The target was a macro domain-containing protein from a marine sediment metagenome.

Target sequence: MREVKGNIWDFYDRGGWITIPTNGSTRNDGKAVMGRGLALQANQRFKGFAGGLGHFLKDHGNVSHVNYIYRAITFPVKHHWMDIADINLIEVSALTLPGILDRVELKEIYMVRVGCGNGKLDWKDVKPILEKYLDDRFIIVDKKGEEK

Starting nanobody (VHH): QVQLQESGGGLVQPGGSLRLSCAASGFTSSIDIVGWFRQAPGKEREFVAASFLRRGTTNYADSVKGRFTISTDNAKNTVYLQMNSLNSGDTAVYYCAAIQFIPLSPSSLGLFIYWGQGTQVTVSS

Co-folded model of the target and the binder:
């Protein structure tokens, strides 16, 4: 697992794949709740993303989803949008992610410090969990300037 | 659907060995990851071992490294956990897990996670 500083959208715009931290909630209209952070930014960029994810969540539950159109893999961090991030859910998501990359034959993917922004977790607690499962194909993108 | 059934648990003395088995049945194609988790009384479920079948690699929790070995028999759709040098900290219910990847459309891939019912391992001092 490697770490770099920058904006994840710069890596995406150059053709990279990204993960999107998500929760398991759907709205009354069936769309996934994607109201904050990278998930909101992704829903603004990717036409129909929340609708497609909402259908997936209803059919398959709160697990990772691969979207080839947008070069994006969802990474569940919360059971519900109102919750803090769940460290055990992050561990299961991290465990499955190398197998996803093997299946889709990806050589690298970019991700944020999952669960540490609006999820309220501390990176010092999340990083060791990711390091158990994630190899050097995985690049953690840290925004410059702000750490708590 | 995939069904997982663990076996081979039981009572063992410290320093002893057990071999756990997990038989998979049902629609087992596209299973790419198999693994073991455990849960001691009053504790959260924790990772023990995984096998990444496409790459042929394995991963272990630090607490079991060098003592436990995960393996598979593809002809029998069975995953094993060989547990050596057992100590009281290994007492738990052991769960088999499988992760299956299924194409949902030309543009998306889904996954399913399956769990066994668990088998008790007790290390008695």

The site combined a target strand and its flanking loops, from V63 to I69, with a helical surface that included V92, L95, T96, G99, I100 and R103. Target F56, H60, K132 and Y133 also formed part of it. In the starting design, the nanobody's CDR3 made backbone hydrogen bonds to target V66 and Y68 and reached onto the helical surface, where CDR1, CDR2 and the framework also made contact.

Residues are numbered sequentially along each chain, with no antibody numbering scheme. All structures and outcomes here were computed, and none was measured. Each candidate was made from the working design, the best one up to that point, and compared with it.

## Candidate 1: S108T/F112S

Both substitutions fell in CDR3, where S108 lay against target H65 and F112 against target H60. Predicted binding was stronger, and the pair was carried forward. T108 kept H65 and also reached target N67, while S112 made no lasting contact. Threonine's added methyl group and preference for extended backbones may have suited the strand, but the effects of the two substitutions were not separated.

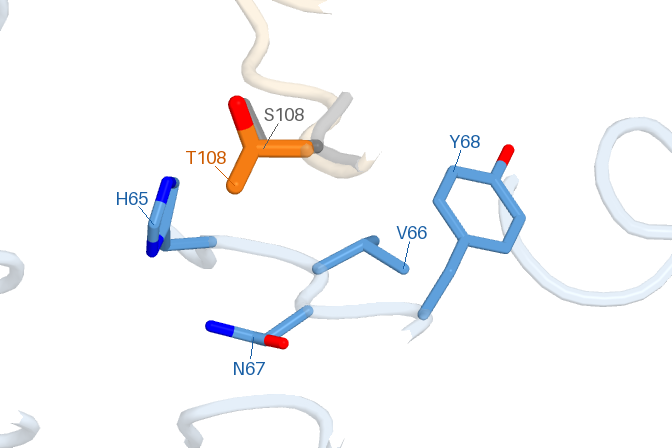
S108T beside target H65, V66, N67 and Y68, with the old side chain in gray, the new one in orange and target residues in blue. These views use one predicted model apiece and draw its polar contacts as dashes; the text goes by what most predictions agree on, which may be fewer bonds.

## Candidate 2: G110S

G110 in CDR3 only grazed target F56 and S64. With serine there, the candidate scored below the working design, so glycine stayed. S110 formed a hydrogen bond to target H60, but binder T108 lost its contact with target N67. Even a small side chain may have shifted the loop at a cost that the new bond did not repay.

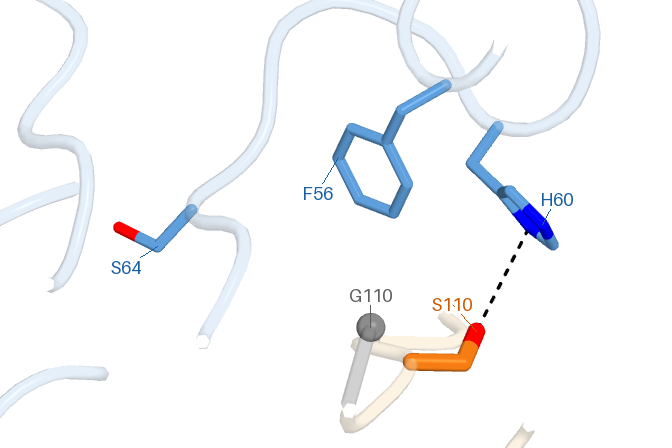
G110S with target F56, H60 and S64.

## Candidate 3: I33H/L104Q

I33 in CDR1 rested on target T96, and L104 in CDR3 on target F56 and H60. Predicted binding was about the same, and neither substitution was kept. Q104 retained both neighbors and added a hydrogen bond to H60, whereas H33 only brushed target L95 and T96. Elsewhere, the framework gained polar contacts with target K132 and some packing shifted or disappeared. Gains and losses may have cancelled.

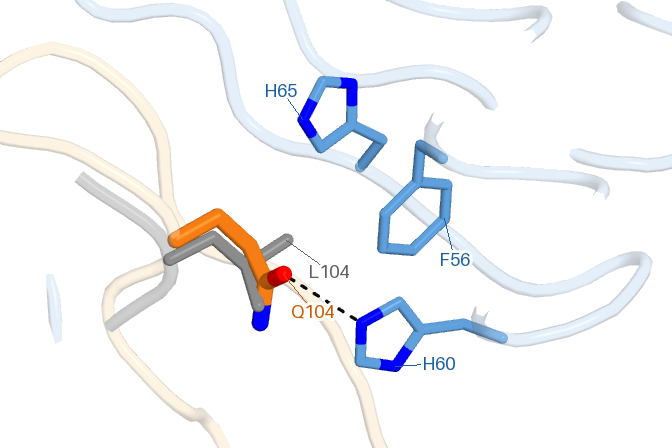
L104Q near target F56, H60 and H65.

## Candidate 4: F101Y

F101 in CDR3 lay across target G99, I100 and R103, with a hydrogen bond from its backbone to R103. The tyrosine variant was a better predicted binder and became the working design. Its ring covered the same residues, and it gained a hydrogen bond to the backbone of target T96. Binder F37 also moved from target L95 to V92, and binder R54 lost its packing. The hydroxyl plausibly helped by adding a polar anchor while preserving the ring's fit.

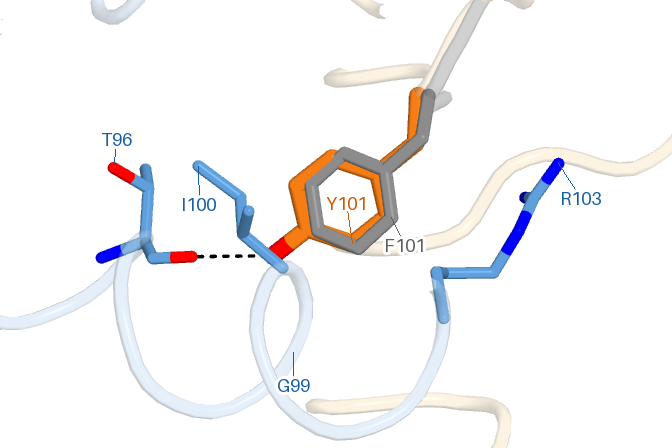
F101Y against target T96, G99, I100 and R103.

## Candidate 5: L111K

L111 in CDR3 sat against target V63 and T96, bridging the two parts of the site. Lysine made predicted binding far weaker and was dropped. The candidate could not be placed reliably on the target, so its contacts were unknown. A likely cause was the cost of putting a charge in a largely nonpolar spot.

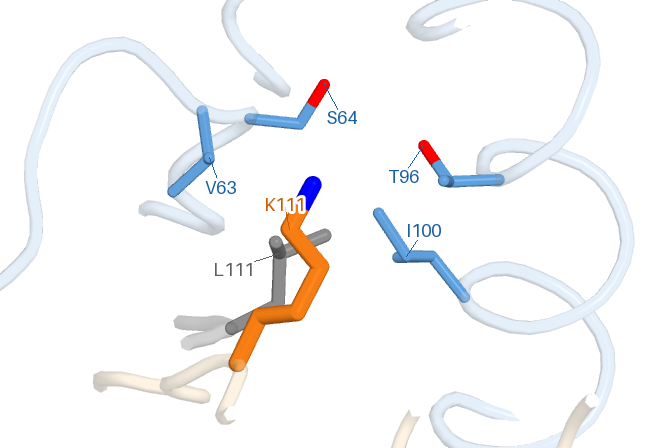
L111K with target V63, S64, T96 and I100.

## Candidate 6: L111D

The same leucine, between target V63 and T96, was changed to aspartate. This candidate scored far below the working design, which kept L111. D111 still touched V63, hydrogen-bonded to T96 and paired its backbone with that of target S64. Those bonds probably could not offset stripping water from a carboxylate and losing leucine's bulk. The poor showing of both charges suggested a need for a hydrophobic side chain.

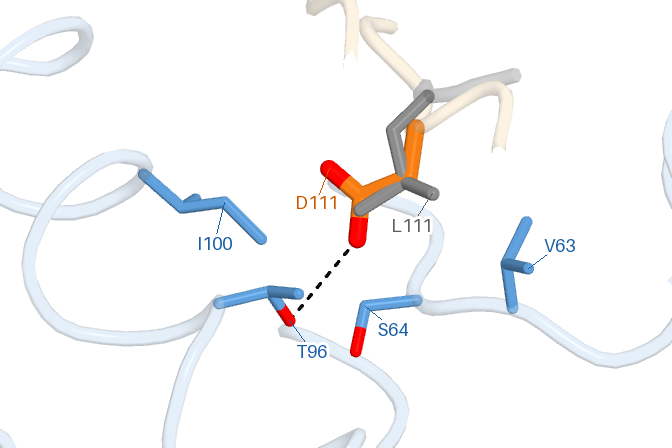
L111D among target V63, S64, T96 and I100.

## Candidate 7: S107Y/T108Y

In CDR3, S107 shared a backbone hydrogen bond with target Y68 and touched I69, while T108 leaned on target H65. Two tyrosines left predicted binding essentially unchanged and were not adopted. Y107 preserved serine's contacts, and Y108 lay against target N67 instead of H65. There appeared to be room for large rings here, but little to gain from them.

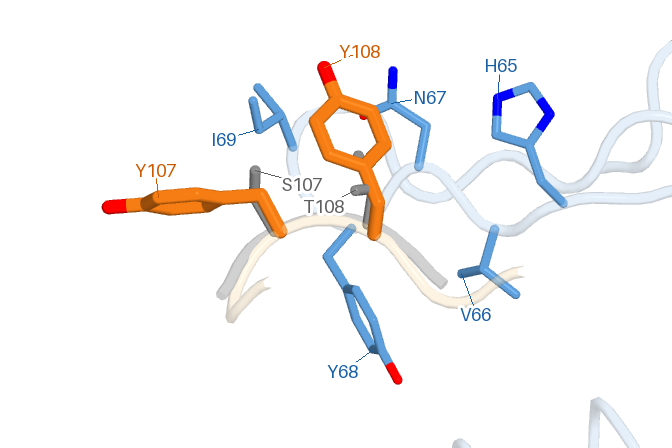
S107Y/T108Y along target H65, V66, N67, Y68 and I69.

## Candidate 8: D32F

D32 in CDR1 formed a salt bridge with target R103. With phenylalanine in its place, the candidate scored above the working design and replaced it. F32 gave up the salt bridge and settled on target T96 and G99. Glycine leaves a flat patch on a helix, and covering it with a ring may have been worth more than the ion pair.

CDR3 adjusted too, which may have contributed. Binder Y101 moved its hydrogen bond to the backbone of target G99 and lost contact with I100. Binder I102 replaced L104 against target H60, and binder L111 gained a backbone hydrogen bond with target S64.

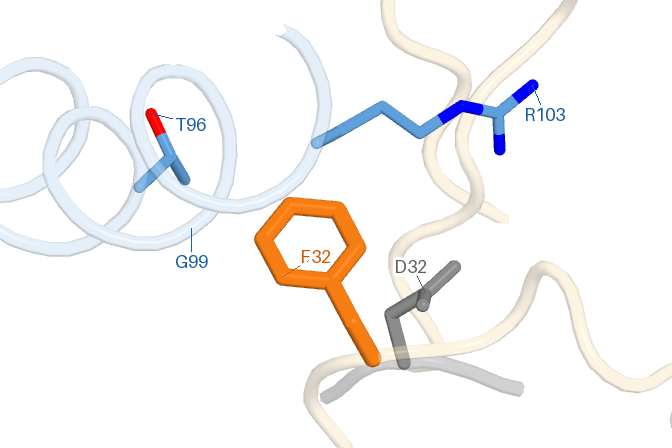
D32F with target T96, G99 and R103.

## Candidate 9: Y101F/S107T

Binder Y101 now lay on target G99 and R103 and bonded to the G99 backbone, while binder S107 still engaged target Y68 and I69. The double substitution scored about level with the working design and was set aside. F101 lost the hydrogen bond but touched target I100, and T107 reproduced serine's contacts. Both changes seemed conservative enough to preserve the fit.

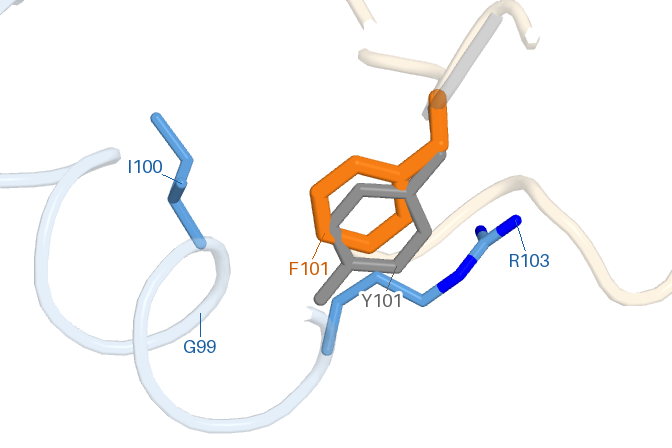
Y101F beside target G99, I100 and R103.

## Candidate 10: Y101F

Here the only change was to remove the hydroxyl of Y101, the CDR3 residue on target G99 and R103. Predicted binding again held steady, and tyrosine remained. F101 once more exchanged the hydrogen bond for contact with target I100. Tyrosine's advantage in candidate 4 therefore seemed to depend on its surroundings, perhaps fading when D32F changed its bonding partner.

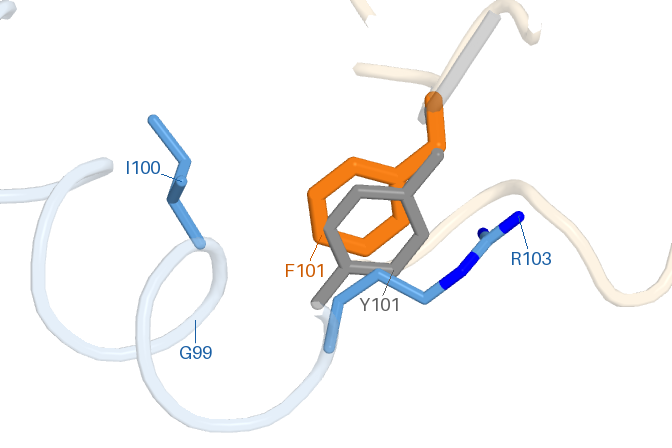
Y101F as a single substitution, with target G99, I100 and R103.

## Candidate 11: I102M

I102 in CDR3 touched target H60. The methionine variant was neither a better nor a poorer predicted binder, so isoleucine was retained. M102 held the same contact, and binder L104 also returned to H60. Either nonpolar side chain appeared adequate against the histidine ring.

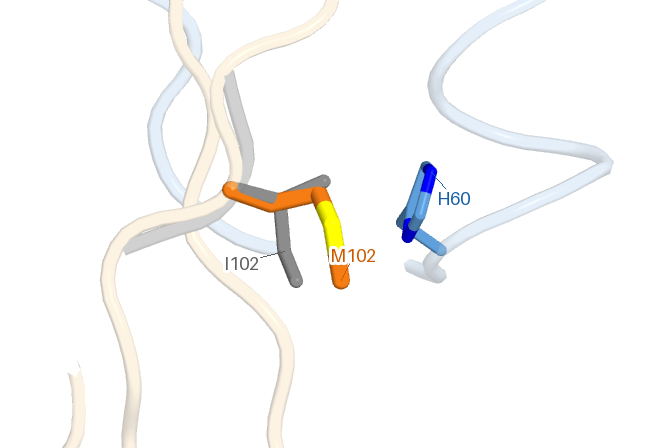
I102M next to target H60.

## Candidate 12: R55A/Y101K

R55 in CDR2 sat near the like charge of target R137, and Y101 in CDR3 covered target G99 and R103. The candidate was a far poorer predicted binder and was discarded. No dependable model of its complex emerged. Lysine would have removed the ring and brought a positive charge close to R103, a plausible cause, although R55A was not tested alone.

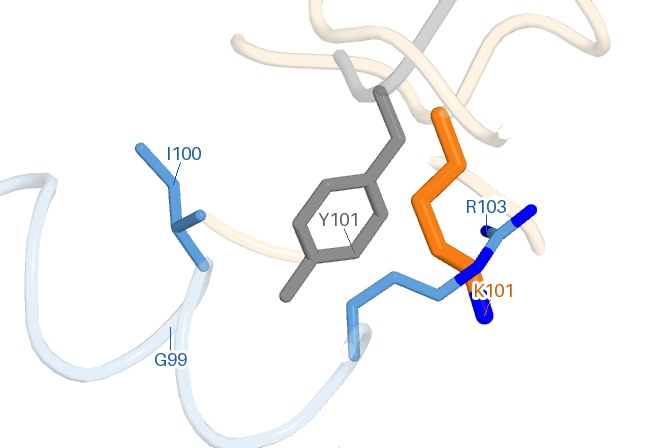
Y101K laid onto the working design's pose, with target G99, I100 and R103.

## Candidate 13: S107D

Binder S107, paired with the backbone of target Y68 and touching I69, became aspartate. There was no clear change in predicted binding, and serine stayed. D107 made the same contacts, as tyrosine and threonine had. The position probably tolerated such different side chains because its hydrogen bond came from the main chain.

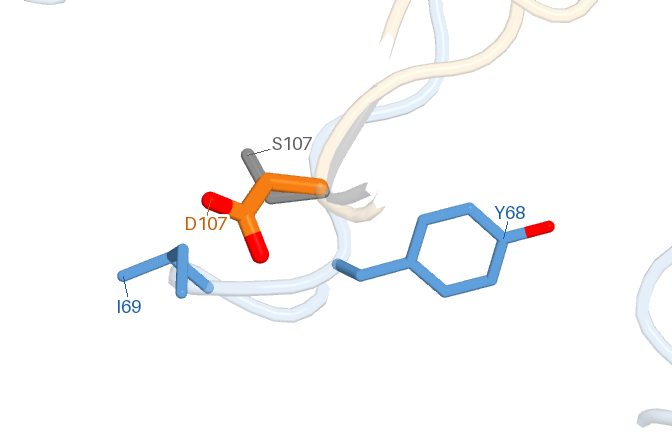
S107D alongside target Y68 and I69.

## Candidate 14: F52E/T108F

F52 in CDR2 rested on target L95, and T108 in CDR3 on target H65 and N67. This candidate scored roughly even with the working design and was not carried forward. F108 kept both strand contacts. E52 scarcely reached L95, but binder A50 came into contact with it, perhaps making up for part of the lost ring. Binder L111 also lost its packing against target S64.

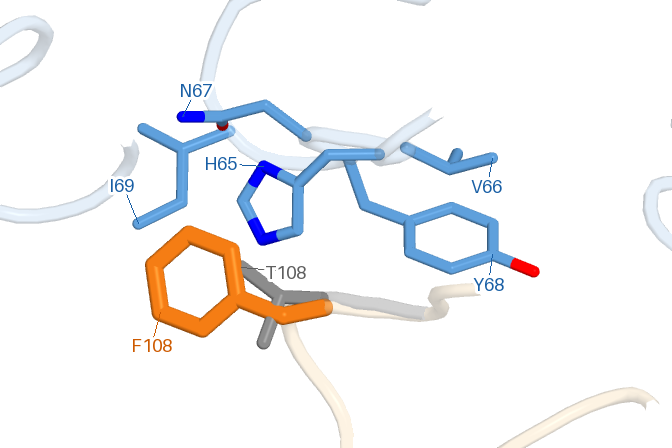
T108F over target H65, V66, N67, Y68 and I69.

## Candidate 15: G110L

G110 in CDR3 made only glancing contact with target F56, S64 and H65. Predicted binding was far weaker with leucine, and glycine was kept. The modelled complex was too uncertain for its contacts to be read. Together with the smaller loss from serine, this suggested that the loop needed either glycine's small size or a backbone shape that glycine adopts most easily.

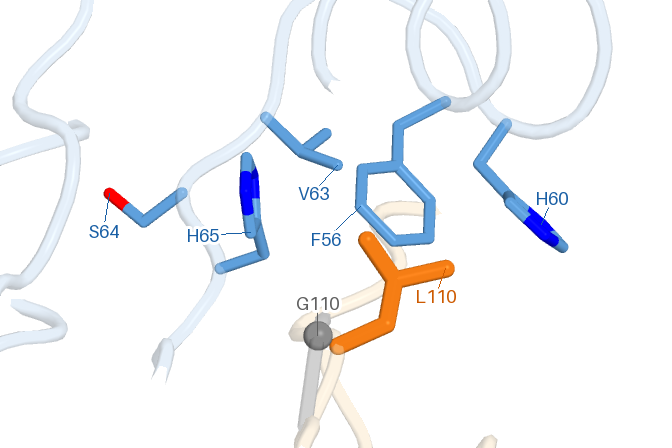
G110L with target F56, H60, V63, S64 and H65.

## Candidate 16: Y101R

Arginine replaced binder Y101, whose ring lay on target G99 and R103. The result scored far below the working design, which stayed as it was. No trustworthy placement on the target was found. Loss of the ring and repulsion from R103 were the likely causes, and the result made it more plausible that lysine had contributed to the drop in candidate 12.

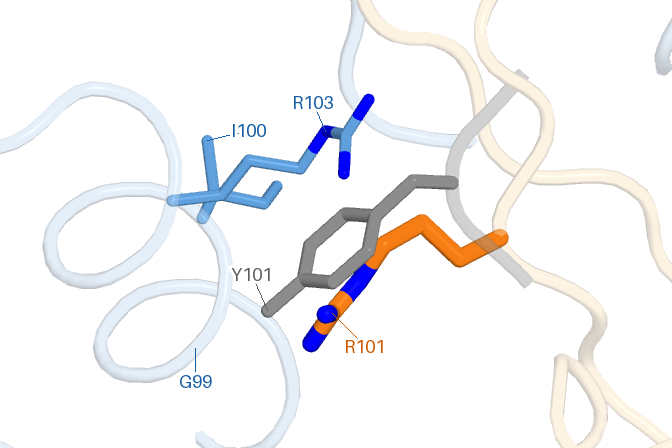
Y101R near target G99, I100 and R103.

## The final design

The best design was candidate 8, which carried D32F/F101Y/S108T/F112S. Its predicted binding was far stronger than that of the starting nanobody, and its interface was modelled with confidence.

Final sequence: QVQLQESGGGLVQPGGSLRLSCAASGFTSSIFIVGWFRQAPGKEREFVAASFLRRGTTNYADSVKGRFTISTDNAKNTVYLQMNSLNSGDTAVYYCAAIQYIPLSPSTLGLSIYWGQGTQVTVSS

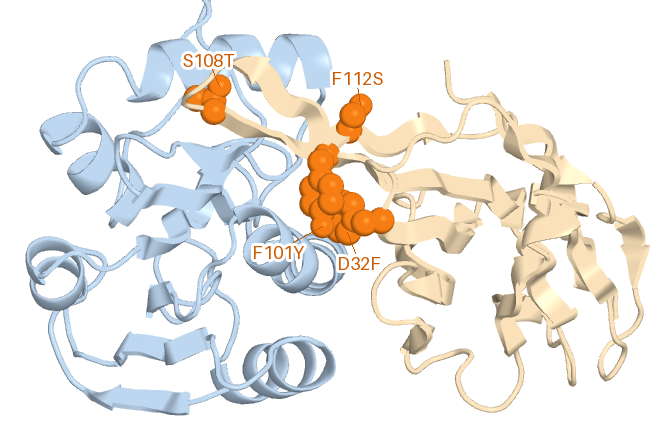
The final complex, with the target in pale blue, the binder in pale orange and the side chains that differ from the start as orange spheres.

## What the predictions favored

CDR3 carried much of the modelled interface, with backbone hydrogen bonds from binder S107, L109 and L111 to target Y68, V66 and S64, respectively. Within that stretch, the predictions favored glycine at 110 and hydrophobic leucine at 111. Binder position 107 accepted varied side chains, 108 accepted aromatic rings in double substitutions, and 102 took isoleucine or methionine. T108 and S112 were favored as a pair.

On the helical surface, the predictions favored aromatic rings around target G99: phenylalanine at binder position 32, and tyrosine or, once F32 was present, phenylalanine at 101. Binder I33, F37, F47 and F52 covered the patch around target V92 and L95, and binder D62 formed a salt bridge with target K132, though none of these was tested alone.

The changes to avoid, according to the predictions, were a side chain at binder position 110, a charge of either sign at 111, and a positive charge at 101 beside target R103. At 110 and 111, keeping glycine and leucine served predicted binding better than adding hydrogen bonds.